Q: The target is a bacterial mRNA interferase: MKNDNLPKRGDIWLTNFDPTIGAEIRKIRPAIIISSDGIGRLPIKLIAPITDWKNYFNNDSWHIKIEPDLENNLSKVSTVDLLQIRGMDLQRLVKKIGVCSSEVMDKISAGIALLVEYEG

The starting design is an 89-residue minibinder: NRVERRIEIVREVYRVIARPLRRIIFRLDGLLFRYSRELEENPGSPRAPRLRAIIAILNAIKEVVLELYRALFKPFREEIRRLQEELAQ

Where do they meet?

A: Two binder helices lie across the target's N58–S61 stretch, its helix from D106 to L115, and its tail, E117–G120. Every structure and outcome here comes from computation, with nothing measured in an experiment.

Q: Binder E40, in the first helix, has no steady target contact. Assume E40R is introduced. Is binding predicted to drop?

A: No, it's predicted to stay level. Arginine makes no lasting contact either, probably explaining why the charge reversal is tolerated. The starting design remains the running best.

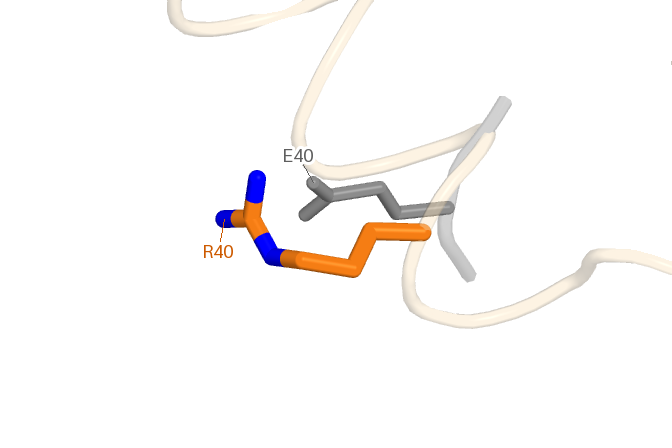
E40R, with no target residue near enough to draw; close-ups show old side chains gray, new ones orange and target residues blue. Each close-up shows one of several predicted models, with close polar atoms joined by dashes; some don't hold up in repeat predictions, and the text doesn't count them.

Q: In the first helix, R11 touches target G120 and R15 hydrogen-bonds to E119's backbone. In the second, F73 rests against target S109, A110, A113 and Y118. What's your best estimate for R11Y, R15H and F73Y together?

A: They weaken binding greatly, by this estimate. The variant cannot be placed reliably, so its contacts are unknown. A hydroxyl may suit F73's largely nonpolar surroundings poorly, but no mutation can be singled out.

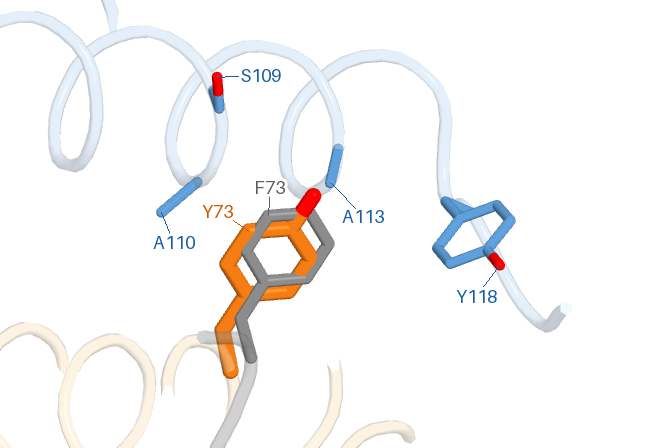
F73Y beside target S109, A110, A113 and Y118.

Q: Binder R22 touches target L114 and E117 and forms a salt bridge with E119. In the second helix, I55 grazes target N59, and K62 hydrogen-bonds to the N58 and D60 backbone. Is the R22P, I55H, K62N variant an improvement?

A: No, it's a predicted step backward. P22 keeps only L114, H55 has no steady partner, and N62 bonds to target N59's backbone. Binder Y69 gains a bond to L114's backbone, but Y14, R15 and R19 lose contacts with the target's tail. Losing the salt bridge and putting proline in a helix may both contribute.

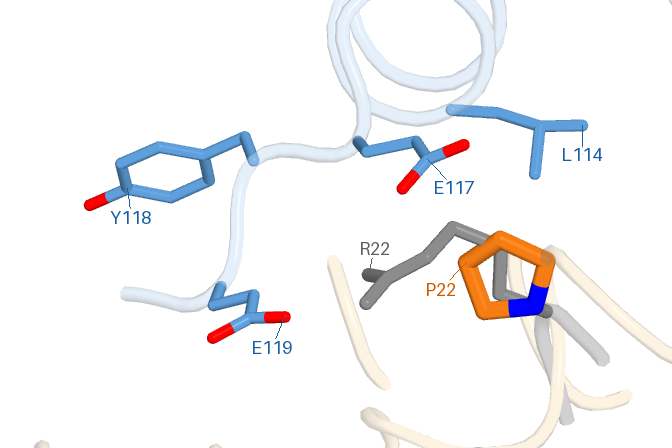
R22P beside target L114, E117, Y118 and E119.

Q: On the second helix, K74 pairs with target D106, F76 touches Y118 and G120, and R77 hydrogen-bonds to S109. Do K74A, F76W and R77E make the association less stable?

A: Yes, far less stable in the prediction, and no trustworthy pose emerges. Removing positive charge near the acidic D106 could hurt, as could tryptophan's bulk.

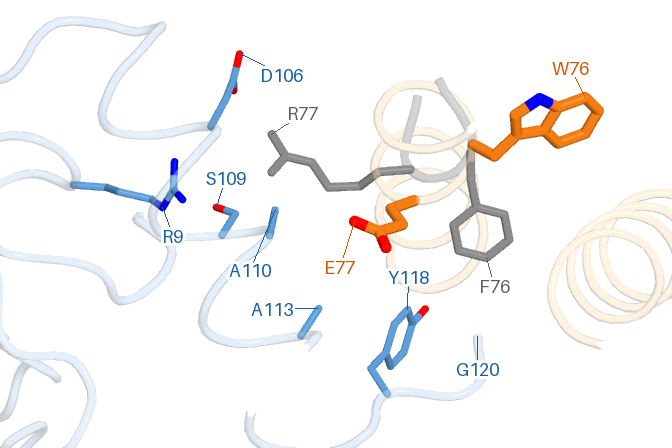
R77E and F76W laid onto the earlier design's pose, with target R9, D106, S109, Y118 and G120.

Q: Binder R19 forms a salt bridge with target E119, F26 lies against L114 and L115, and F76 against Y118 and G120. So if I introduce R19Q, F26H and F76Y, does binding go down?

A: Yes, predicted binding drops sharply. Q19, H26 and Y76 hydrogen-bond to target E119, L114's backbone and Y118, respectively, and binder R22 gains a salt bridge with E117. However, R19's salt bridge disappears, as do position 26's contact with L115 and binder Y14's with Y118. The new polar contacts apparently cannot repay those losses.

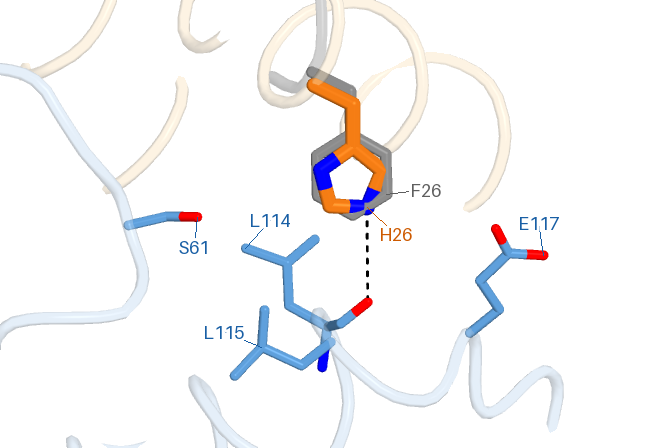
F26H beside target S61, L114, L115 and E117.

Q: The binder's N59, in the second helix, touches target N58 and hydrogen-bonds to the target's own N59. Assuming N59Q, is binding predicted to drop?

A: No, it's predicted to rise, making this the running best. Glutamine keeps the same partners, while binder Y69 gains a hydrogen bond to target L114's backbone. The longer amide may let the helix settle better, though the local contacts don't explain the gain.

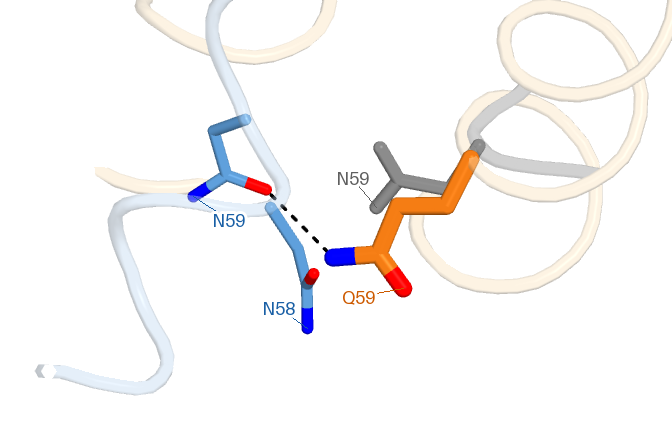
Binder N59Q beside target N58 and N59.

Q: In the first helix, D29 touches target D60 and hydrogen-bonds to S61, S36 bonds to target N59, and R37 has no steady partner. Would you estimate that D29I, S36T and R37E strengthen, weaken or preserve binding?

A: They strengthen it, by this estimate, and join N59Q in the running best. I29 lies against target D60, S61 and W62, T36 keeps the hydrogen bond, and E37 stays free. Binder F26 and F33 now reach W62, and F33 also meets target N59, though some contacts go, including Y69's new bond. Replacing an acid beside D60 with a hydrophobic group plausibly builds a cluster around W62, but D29I is never tested alone.

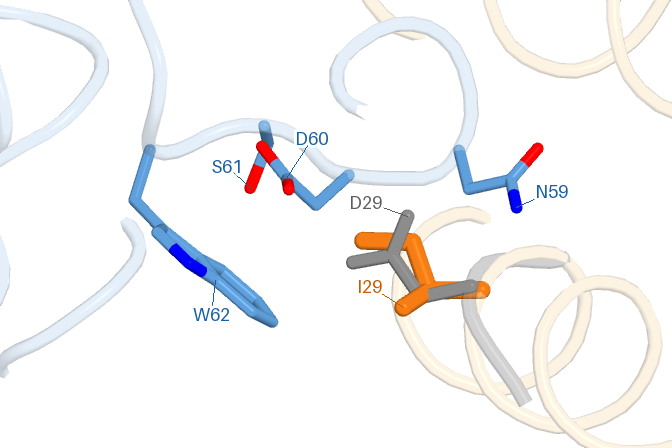
D29I beside target N59, D60, S61 and W62.

Q: Binder F33 now touches target N59 and W62, loop residue P43 has no steady contact, and R70 sits against the similarly charged target K107. Do F33N, P43L and R70Y improve on the running best?

A: No, predicted binding falls. N33 only brushes target N59, L43 stays free, and binder F26 loses W62. Y70 touches target K107 and A110, and binder E67 pairs with K107. Breaking up the W62 cluster seems the likeliest cost.

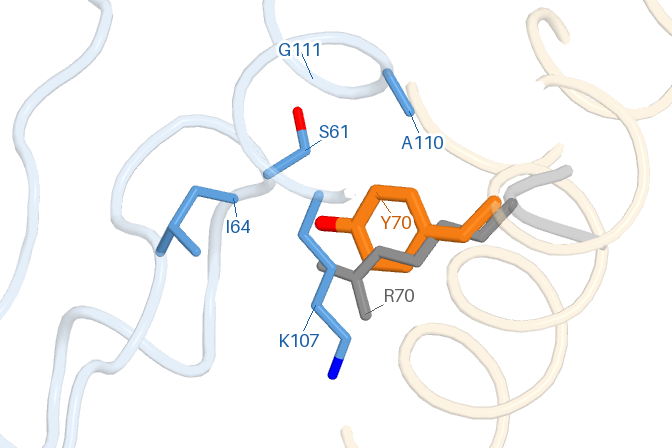
R70Y beside target S61, I64, K107, A110 and G111.

Q: The binder's helical residues I24, L68 and E86 lack steady target contacts. Do I24E, L68A and E86L destabilize the association?

A: No, modelled stability is about the same, presumably because the replacements don't engage the target either. They aren't kept.

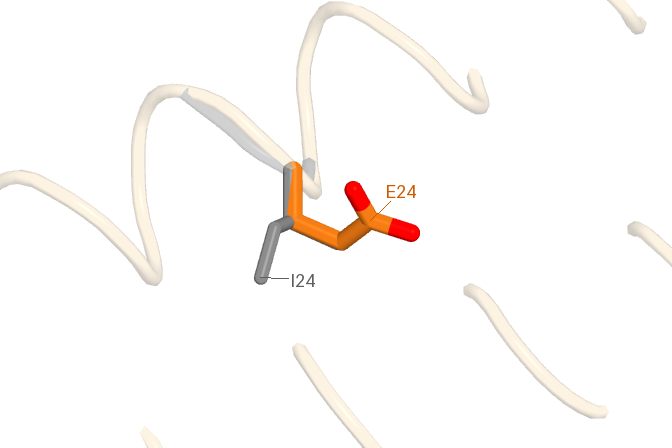
I24E, with no target residue close enough to draw.

Q: Binder Y69 touches target A110 and L114, R70 touches K107, and E40 is free. If I introduce E40R, Y69F and R70Y, does binding go down?

A: No, it's expected to hold steady, and the running best stands. F69 keeps both partners, Y70 meets K107 and A110, and R40 stays free. Tolerance of R70Y here points further toward F33N as the earlier problem.

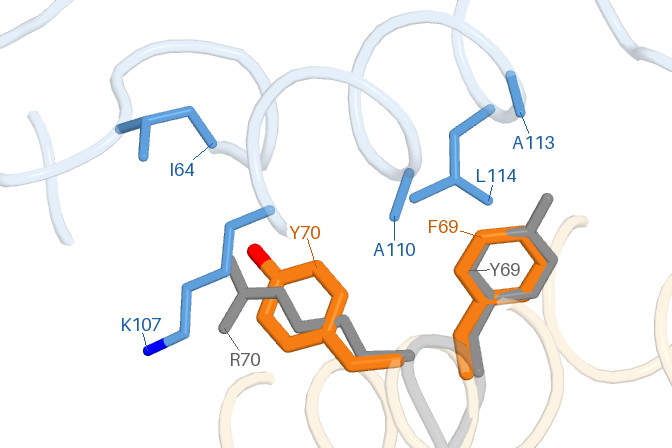
Y69F and R70Y beside target I64, K107, A110, A113 and L114.

Q: Assume Y69F alone, at that second-helix position against target A110 and L114. Is binding predicted to drop?

A: No, it's predicted to stay level, so tyrosine remains. Phenylalanine covers the same residues, suggesting that the hydroxyl is dispensable.

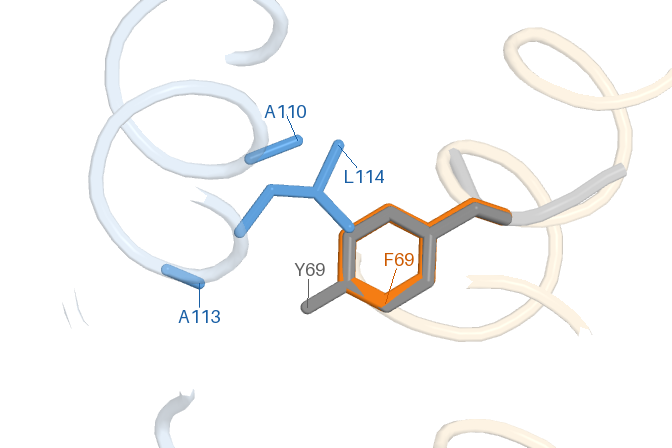
Y69F beside target A110, A113 and L114.

Q: P49, I61 and E78, in the binder's second helix, make no lasting target contact. What's your estimate for P49A, I61A and E78D?

A: They preserve binding, by this estimate, probably because all three positions remain outside the interface. None is carried forward.

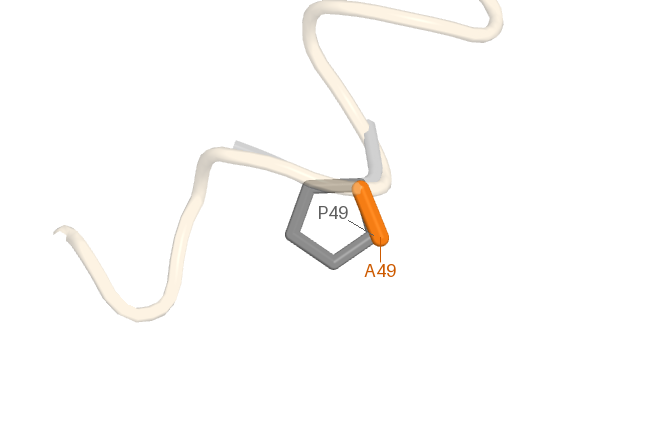
P49A, with no target residue within drawing range.

Q: Binder R77 now lies near the target's positively charged R9, while E40 and R81 have no steady partners. Is the E40R, R77M, R81A variant an improvement?

A: No, it's predicted to be on par and isn't adopted. M77 touches target Y118, and the other two stay free. Trading a possible repulsion for that contact seems to bring no net benefit.

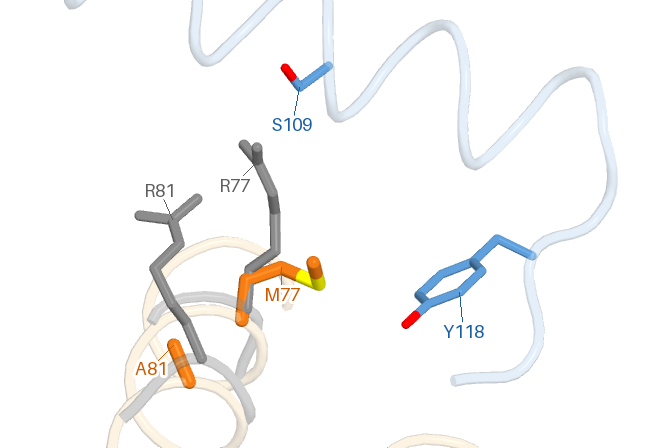
R77M and R81A with target S109 and Y118.

Q: Binder Y69 still rests on target A110 and L114. Does Y69R make the association less stable?

A: Yes, it's computed to be less stable. R69 keeps L114 but leaves A110, forming a salt bridge with target E119 and a hydrogen bond to Y118's backbone. Contacts with the tail rearrange: binder Y14 loses Y118 and G120, and R15's backbone bond shifts from E119 to G120. Since phenylalanine is tolerated, the ring's packing probably matters more than added polar contacts.

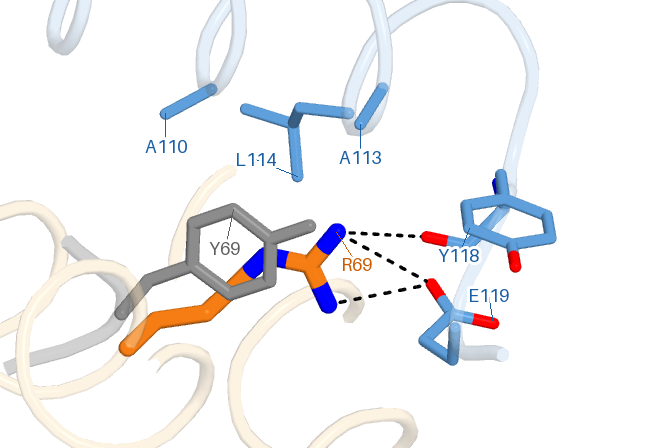
Y69R beside target A110, A113, L114, Y118 and E119.

Q: R47, early in the binder's second helix, has no steady target contact. If I introduce R47E, does binding go down?

A: No, predicted binding holds steady, likely because glutamate doesn't engage the target either. The running best is unchanged.

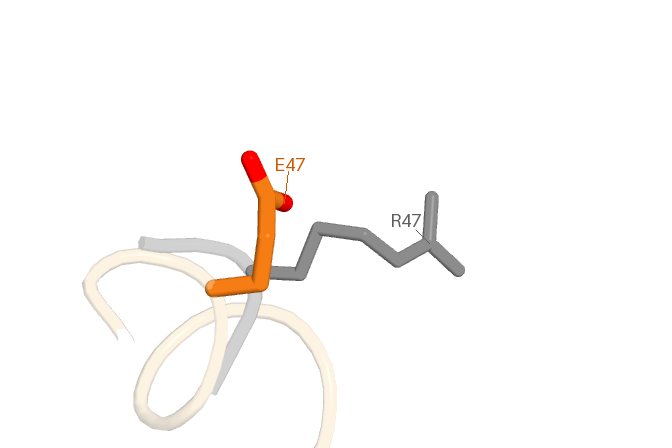
R47E, with no target residue near enough to show.

Q: R27, in the binder's first helix, also lacks a steady partner. Assuming R27A, is binding predicted to drop?

A: No, it's predicted to stay level, and the mutation isn't kept. Alanine has no partner either, so this side chain seems unimportant to the interface despite adjoining F26.

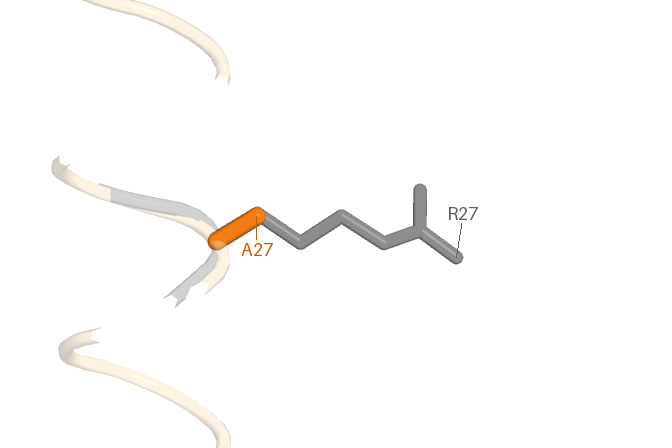
R27A, with no target residue close enough to appear.

Q: Which design is best overall?

A: The one carrying D29I, S36T, R37E and N59Q, which has a confidently modelled interface and is predicted to bind better than the start: NRVERRIEIVREVYRVIARPLRRIIFRLIGLLFRYTEELEENPGSPRAPRLRAIIAILQAIKEVVLELYRALFKPFREEIRRLQEELAQ

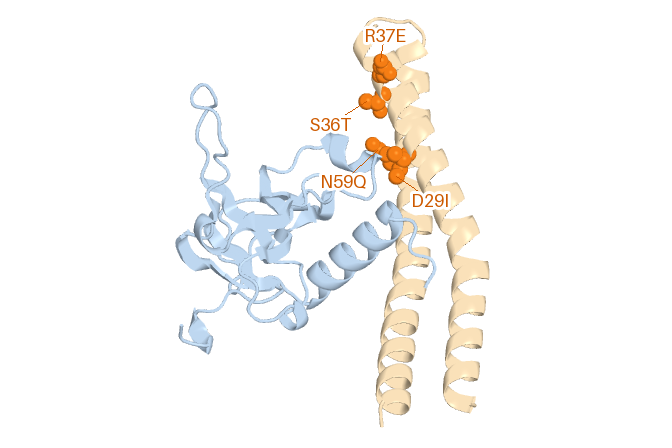
The final complex, with the target pale blue, the binder pale orange, and D29I, S36T, R37E and N59Q as orange spheres.

Q: What does this target want from a binder?

A: The predictions favor a hydrophobic center: binder F26, I29 and F33 around target W62, tyrosine or phenylalanine at 69 against A110 and L114, and F73 and F76 by Y118. Around it they favor polar groups, with binder Q59 and T36 bonding to target N59 and K62 to the nearby backbone. They also favor keeping binder R19 and R22 facing target E119, and K74 facing D106. Of these positions, only 59 and 69 are tested singly, so the rest is inference from combined mutations.

The predictions argue against polar replacements for the central rings, proline within the contacting helix, and giving up existing salt bridges. Extra hydrogen bonds are no guarantee of improvement, and mutations confined to positions outside the interface leave predicted binding about the same.